User: Which surface of the target, a bacterial HTH cro/C1-type domain-containing protein, does this antibody Fv cover?

Target: MLFRRIRDLREDKDLNQSAIAGYLGIDQSTYSGYELGKVNVPIEALMKLADFHAVSLDYLTGRTNVKQAYPKE

Starting Fv: VH: EVQLVQSGAEVKKPGSSVKVSCKASGYTSNKSAVSWVRQAPGQGLEWMGEILTFVGYPYYAQKFQGRVTITADESTSTAYMELSSLRSEDTAVYYCARRDLDKHKPPYWGQGTLVTVSS VL: NFMLTQPHSVSESPGKTVTISCTRSSGSIGSMSVQWYQQRPGSAPTTVIYRNSNRPSGVPDRFSGSIDSSSNSASLTISGLKTEDEADYYCQSRDKQDPPVVFGGGTKLTVL

Here is the predicted structure of the unmutated complex.
């Protein structure tokens, strides 16, 4: 499944793929697969990406255009 | 405005190490990248490595892998570059360059730190 | 990795326009942003263009940047040349996948 905002948010920060892969603790090739929709993104990786970019999971996955997450517990 | 102030010039003997600091002021974001770039006399700019300050993940140019250590201290808005096993060809001006990950802000450069390696 | 190739030197008269090229050897010039830095003799570099075409506050509008996918290059254009523009100019970009930041070799601009 392709989550286009994963790539868009990285490019907005002018970061290369190895920077995000390092943050996620995965190989650059696996991260590239996430951006291309060739590899399913684990929910834990989506949560880390949402934290990294300071956006909601719903925004990251394209279910809303609202970036702000609900308050945490 | 953002200002980057680096530590002062150093004279080192071959085989020793040097640690250069780069302190930011006027910065409002903790999400930034700091690159270290050196310039030997009469030469161009050579990238050494970079750190994402908020996650503490350094990346190094292959040429410097194993000799360079880049760190950041978010509490003081300061990044550090340490280069070990110094040789005469490491004589250069060492610059930090810091960018906010906000796409509407440019990278900013420190004033440079001269490191001279001689016996 | 890739290289960014710049002419070693360029010269032009005050009031004229100069363009400095920056050609990428492999991968698309458009895949990551291009920055341009000015370095006057004895001084630290300063940013004159970032993210291909943006000018930082305080940089005159006679400085402009562009990219051209057909030639796989970026360009810095300085119009209305002044003697104070005499400096070394470096382009810079990144590899999309791997970490190295790449600088061009630099261009010495002489204003005659």
């Amino acid at each position: 499944m392709l989550f286009r905002r994963i790539r868009d948010l990285r490019e907005d920060k002018d970061l290369n793929q190895s920077a995000i892969a390092g943050y996620l603790g995965i190989d650059q090739s696996t991260y590239s697969g996430y951006e291309l929709g060739k590899v399913n993104v684990p929910i834990e990786a989506l949560m880390k990406l949402a934290d990294f970019h300071a956006v909601s999971l719903d925004y990251l996955t394209g279910r809303t255009n609202v970036k702000q997450a609900y308050p945490k517990e | 405005e953002v200002q980057l102030v680096q530590s002062g010039a150093e004279v080192k003997k071959p085989g020793s190490s040097v640690k250069v600091s780069c302190k930011a002021s006027g910065y409002t974001s903790n999400k930034s990248a700091v690159s270290w770039v050196r310039q030997a006399p009469g030469q161009g700019l050579e990238w050494m490595g970079e750190i994402l300050t908020f996650v503490g993940y350094p990346y190094y140019a292959q040429k410097f892998q194993g000799r360079v250590t880049i760190t950041a201290d978010e509490s003081t808005s300061t990044a550090y570059m340490e280069l070990s096993s110094l040789r005469s060809e490491d004589t250069a001006v060492y610059y930090c360059a810091r960018r906010d990950l906000d796409k509407h802000k440019p990278p900013y450069w420190g004033q440079g730190t001269l490191v001279t390696v001689s016996s | 990795n890739f290289m960014l190739t710049q002419p070693h030197s360029v010269s032009e008269s005050p009031g004229k326009t100069v363009t400095i090229s920056c050609t990428r050897s492999s991968g698309s010039i458009g895949s990551m942003s291009v920055q341009w830095y000015q370095q006057r003799p004895g001084s630290a570099p300063t940013t004159v263009i970032y993210r291909n075409s943006n000018r930082p506050s305080g940089v005159p509008d006679r400085f402009s940047g562009s990219i051209d996918s057909s030639s796989n290059s970026a360009s810095l254009t300085i119009s209305g040349l002044k003697t104070e523009d005499e400096a070394d100019y470096y382009c810079q970009s990144r590899d999309k996948q791997d970490p190295p930041v790449v600088f061009g070799g630099g261009t010495k601009l002489t204003v005659l």

Advisor: It covers the loop from Asp14 to Asn16, the flanking helices, and a patch around Phe52. Numbering runs sequentially along each chain, and residues named without a chain belong to the target. All structures and binding outcomes here are computed, with no measured affinities behind them.

User: With that Fv as the baseline, what does heavy-chain L101Q + light-chain P99H do?

Advisor: The leucine rests against Lys13 and Leu15; the proline grazes Asn16 and Ser18. This mutant is predicted to bind far worse. Histidine meets Ser18, while glutamine keeps only Lys13. Lost hydrophobic contact with Leu15 may contribute, though either swap could be responsible.

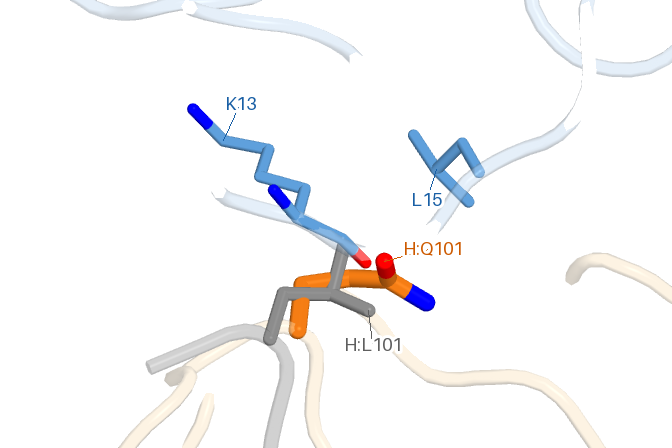
Heavy-chain L101Q, with the old side chain gray, the new one orange, and target Lys13 and Leu15 blue. These views use one predicted model apiece and draw its polar contacts as dashes; a bond that most other predictions lack is treated as absent in the text.

User: And heavy-chain F54Y+K103G?

Advisor: The phenylalanine lies against Phe52, and the lysine skims Asp12. The pair is predicted to weaken binding. Both contacts persist, and tyrosine adds a hydrogen bond to Phe52's backbone, so the contacts leave the decline unexplained.

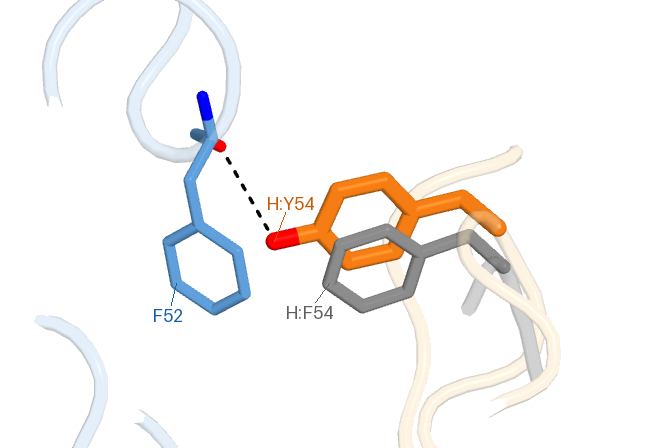
Heavy-chain F54Y beside target Phe52.

User: What about light-chain G30S?

Advisor: This CDR-L1 glycine has no lasting target contact. Predicted binding is essentially unchanged, probably because serine also stays clear.

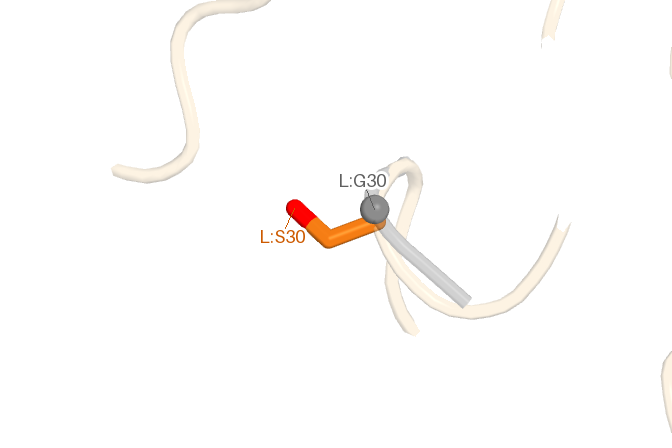
Light-chain G30S, with no target residue close enough to show.

User: Heavy-chain Y57A?

Advisor: The CDR-H2 tyrosine covers Gly22. The mutant is predicted to bind about as well. Alanine gives up that contact, suggesting the ring contributes little.

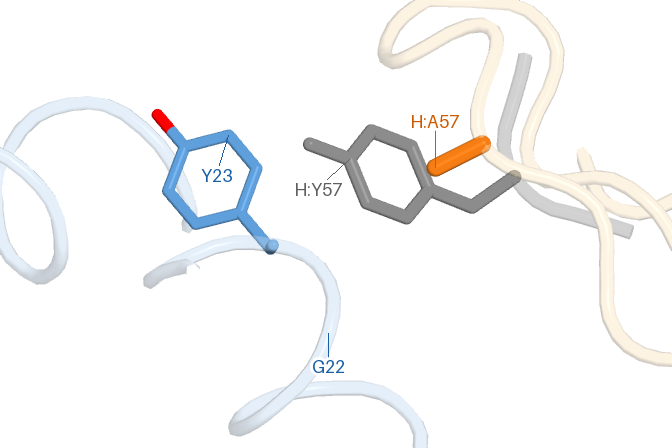
Heavy-chain Y57A near target Gly22 and Tyr23.

User: How does light-chain M32F fare?

Advisor: The methionine stretches along Asp14, Leu15 and Asn16. Replacing it is predicted to weaken binding. Phenylalanine retains only Asp14, and light-chain Gln97 loses its hydrogen bonds to Ser18. A rigid ring probably follows this loop less easily than flexible methionine.

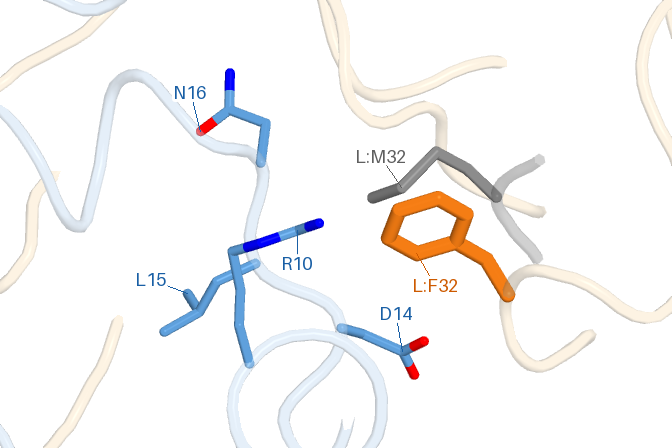
Light-chain M32F with target Arg10, Asp14, Leu15 and Asn16.

User: Light-chain R51K+D98E?

Advisor: The arginine hydrogen-bonds to Asp12's backbone, and the aspartate's backbone to Asn16. Predicted binding holds level. Both swaps preserve charge and those bonds, which may explain the tolerance.

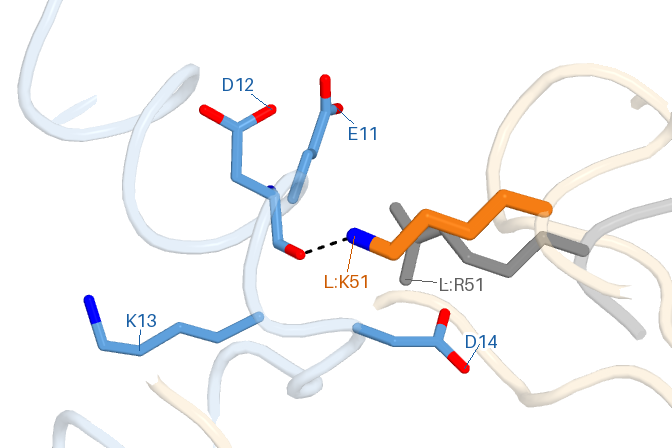
Light-chain R51K beside target Glu11 through Asp14.

User: What happens with light-chain S33K+Q97K?

Advisor: The serine hydrogen-bonds to Asp14 through both backbone and side chain; the glutamine's backbone bonds to Ser18. This mutant is predicted to bind better and becomes the baseline. The backbone bonds remain, while light-chain Lys33 lies against Asp14 and light-chain Lys97 reaches Gln28. Extra packing and positive charge near Asp14 may help, but neither swap can be credited alone.

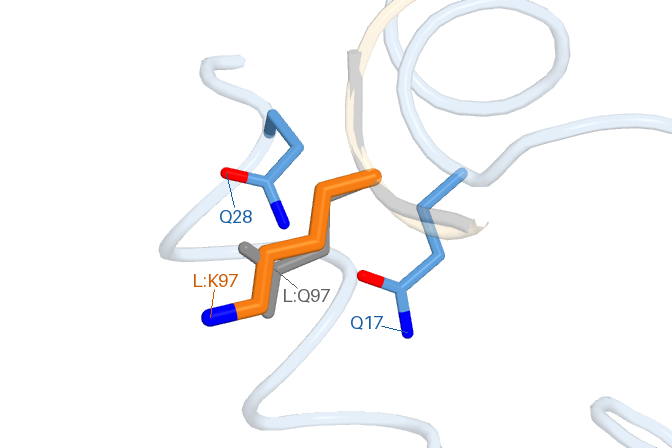
Light-chain Q97K with target Gln17 and Gln28.

User: From there, heavy-chain V55W?

Advisor: The valine touches Tyr23. Little changes in predicted binding. Tryptophan spans Tyr23 and Phe52, but heavy-chain Phe54 loses its hold on Phe52, so one contact seemingly replaces another.

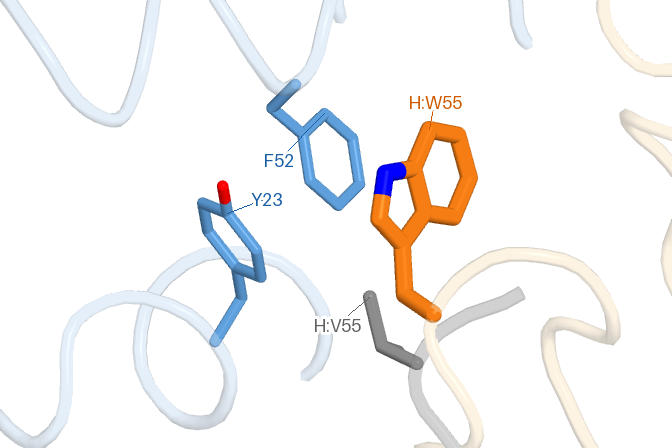
Heavy-chain V55W beside target Tyr23 and Phe52.

User: Light-chain R94Y?

Advisor: This CDR-L3 arginine only brushes Asp14. The mutant is predicted to bind worse. Tyrosine sits more fully against Asp14, but that probably fails to compensate for removing a positive charge near the carboxylate.

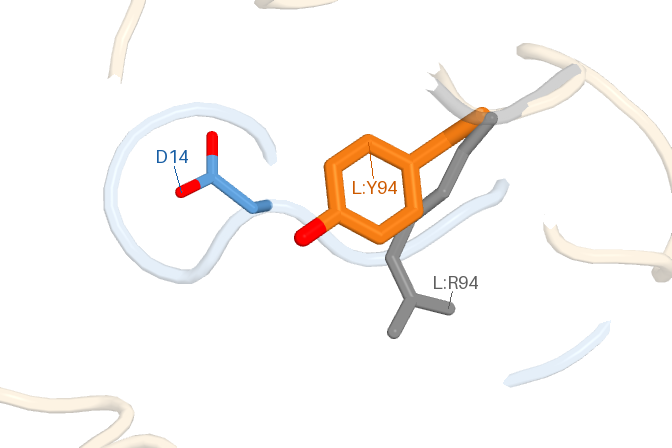
Light-chain R94Y next to target Asp14.

User: And light-chain K33P+K96S?

Advisor: These lysines contact Asp14 and Gln17 respectively, each through packing and a backbone hydrogen bond. Together the swaps are predicted to weaken binding. Proline, which has no amide hydrogen, loses the bond to Asp14; serine keeps its bond but stops packing against Gln17. Either loss could matter.

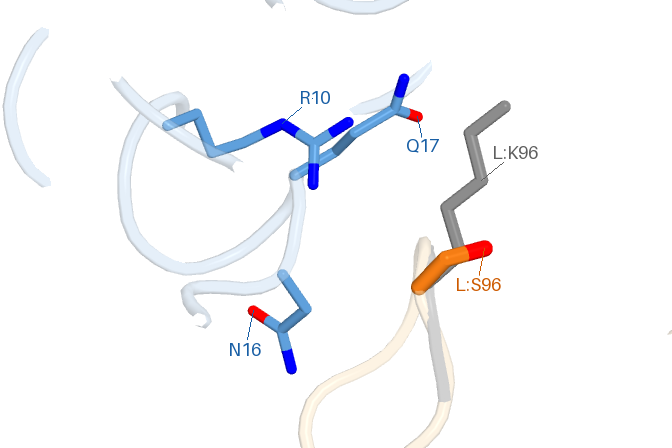
Light-chain K96S with target Arg10, Asn16 and Gln17.

User: What does heavy-chain P58A do?

Advisor: This CDR-H2 proline makes no persistent target contact. The swap is predicted to strengthen binding and joins the baseline. Alanine also stays off the target, while light-chain Pro99 settles against Ser18. The loop may adjust more freely, though direct contacts offer no explanation.

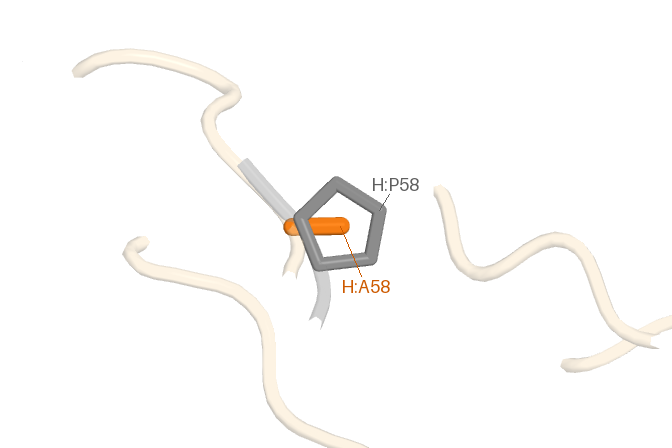
Heavy-chain P58A, with no target residue near enough to draw.

User: Light-chain R51K+R94K?

Advisor: Light-chain Arg51 now forms a salt bridge with Asp14, which light-chain Arg94 grazes. The mutant is predicted to bind worse. The lysines bond to the backbones of Asp12 and Asp14 respectively, the bridge disappears, and heavy-chain His104 loses its bonds to Asp12. Charge alone seems insufficient; arginine's broader hydrogen-bonding group may matter at one or both positions.

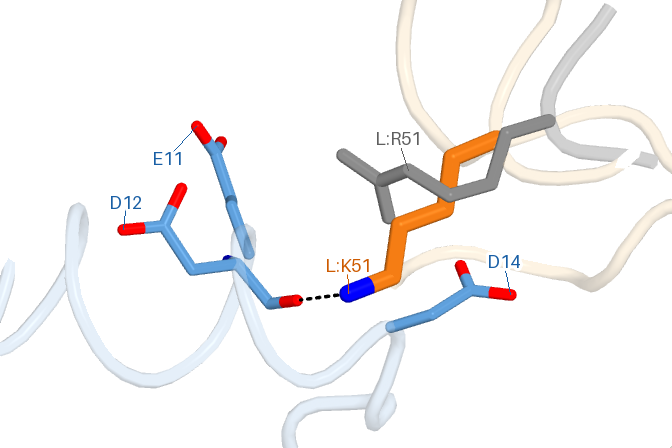
Light-chain R51K near target Glu11, Asp12 and Asp14.

User: How about heavy-chain L101A?

Advisor: The CDR-H3 leucine still lies across Lys13 and Leu15. Shortening it is predicted to weaken binding. Alanine scarcely reaches Asp12 and Lys13 and, like the earlier glutamine, misses Leu15. This single swap supports a need for hydrophobic bulk here.

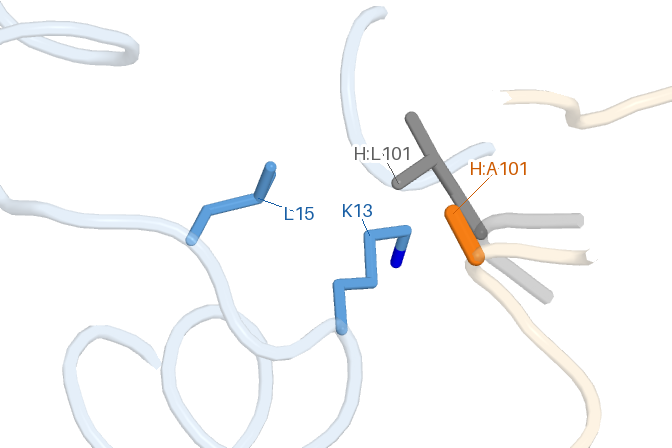
Heavy-chain L101A with target Lys13 and Leu15.

User: Heavy-chain K31R?

Advisor: The CDR-H1 lysine hydrogen-bonds to Phe52's backbone. With arginine, the Fv is predicted to bind better, making this the baseline. The bond persists despite the like charge of nearby Lys13. Elsewhere, light-chain Lys33 regains Asp14 and light-chain Arg51 shifts from Asp14 toward Asp12, so the benefit may be indirect.

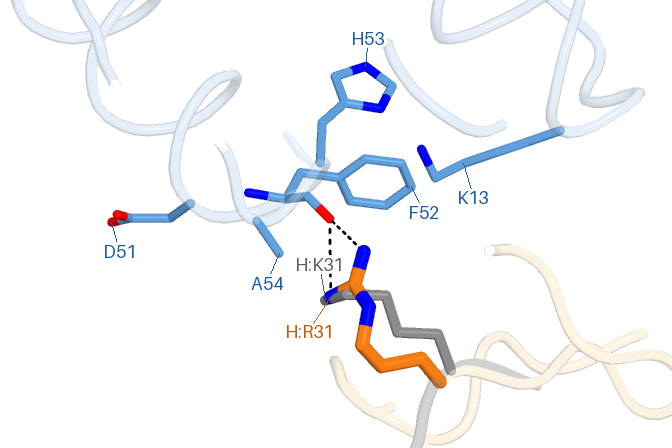
Heavy-chain K31R beside target Lys13 and Asp51 through Ala54.

User: And light-chain Q35F?

Advisor: The glutamine makes glancing contact with Asp14. Predicted binding stays about the same. Phenylalanine leans on Asp14 while light-chain Lys33 lets go of it, plausibly an even exchange.

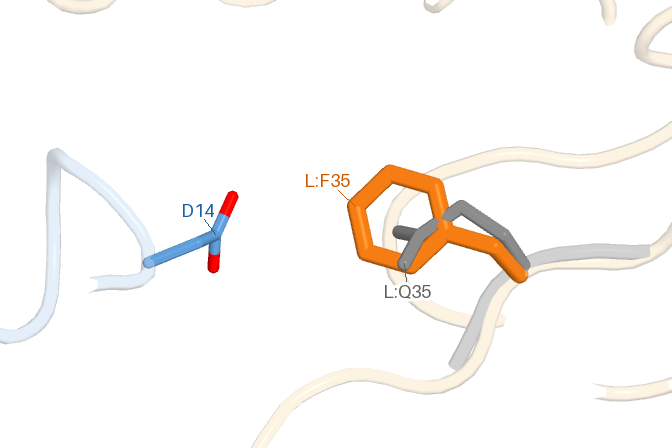
Light-chain Q35F near target Asp14.

User: Light-chain K97I?

Advisor: The lysine touches Gln28 and bonds to Ser18 through its backbone. This mutant is predicted to bind comparably. Isoleucine preserves those contacts, suggesting that charge is dispensable here.

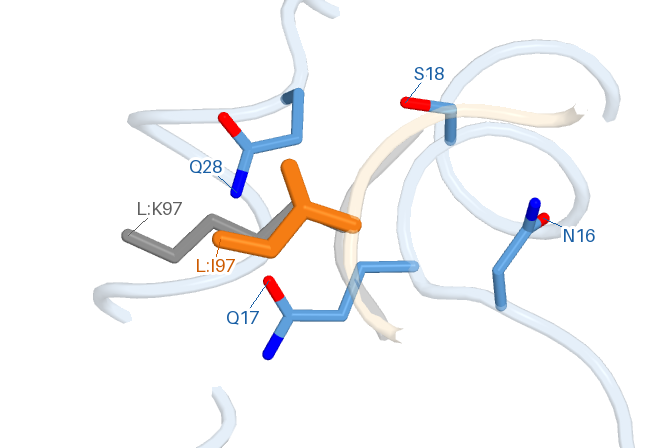
Light-chain K97I with target Asn16, Gln17, Ser18 and Gln28.

User: What about light-chain D98T?

Advisor: The aspartate hydrogen-bonds to Asn16 by its backbone and to Ser18 by its side chain. No clear shift in binding is predicted. Threonine keeps only the backbone bond, so the other probably adds little.

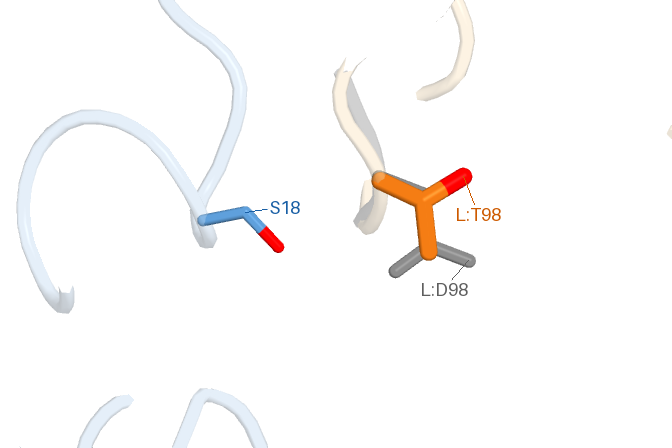
Light-chain D98T beside target Ser18.

User: Heavy-chain E50W?

Advisor: The glutamate just reaches Leu15. The swap is predicted to weaken binding. Tryptophan presses against Leu15 and Ala19, but heavy-chain Tyr57 loses its packing with Ala19, as does heavy-chain Arg99 with Asp14. The large ring may crowd its neighbours.

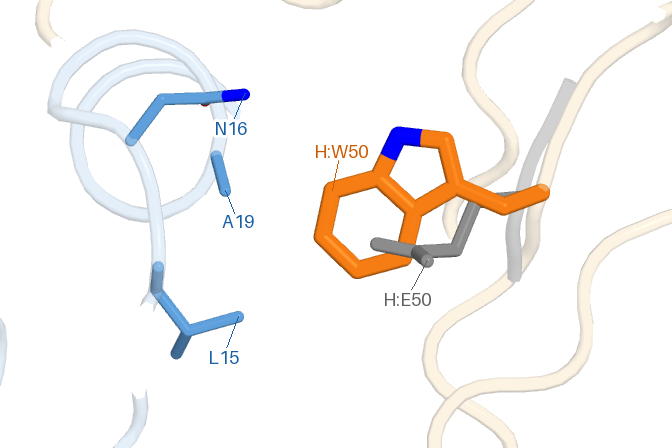
Heavy-chain E50W with target Leu15, Asn16 and Ala19.

User: Which design comes out best overall?

Advisor: The one carrying heavy-chain K31R+P58A and light-chain S33K+Q97K, which is predicted to bind far better than the start.

Its sequence: VH: EVQLVQSGAEVKKPGSSVKVSCKASGYTSNRSAVSWVRQAPGQGLEWMGEILTFVGYAYYAQKFQGRVTITADESTSTAYMELSSLRSEDTAVYYCARRDLDKHKPPYWGQGTLVTVSS VL: NFMLTQPHSVSESPGKTVTISCTRSSGSIGSMKVQWYQQRPGSAPTTVIYRNSNRPSGVPDRFSGSIDSSSNSASLTISGLKTEDEADYYCQSRDKKDPPVVFGGGTKLTVL

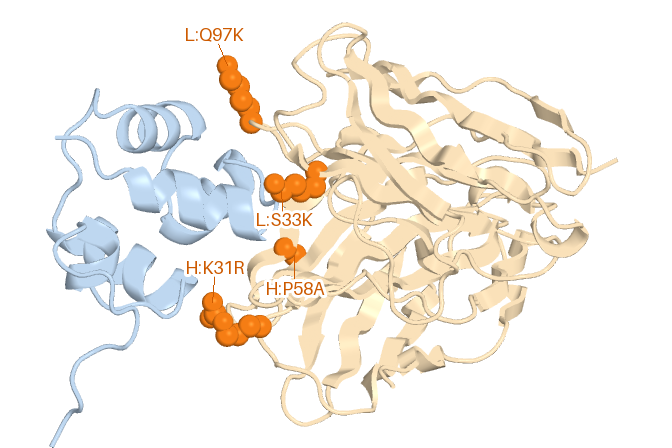
The whole final complex, with the target pale blue, the binder pale orange, and side chains that differ from the start as orange spheres.

User: What does this target want from a binder?

Advisor: The predictions favor positive, hydrogen-bonding side chains around Asp12 and Asp14: light-chain Lys33, Arg51 and Arg94, with heavy-chain Arg99. Beside them, Leu15 suits nonaromatic hydrophobic partners, namely heavy-chain Leu101 and light-chain Met32.

At Phe52, they favor heavy-chain Arg31 bonding to the backbone, with hydrophobic cover from heavy-chain Leu52, Phe54 and Val55. Further along that CDR-H2 loop, alanine is preferred to proline at heavy-chain position 58. Light-chain positions 96 to 98 hold Asn16 through Ser18 largely by backbone bonds, and the latter two tolerate different side chains.

The predictions argue against shrinking heavy-chain Leu101, replacing light-chain Arg94, or putting bulky rings at light-chain position 32 or heavy-chain position 50. Proline at light-chain position 33 is also suspect, though it appears only in a pair.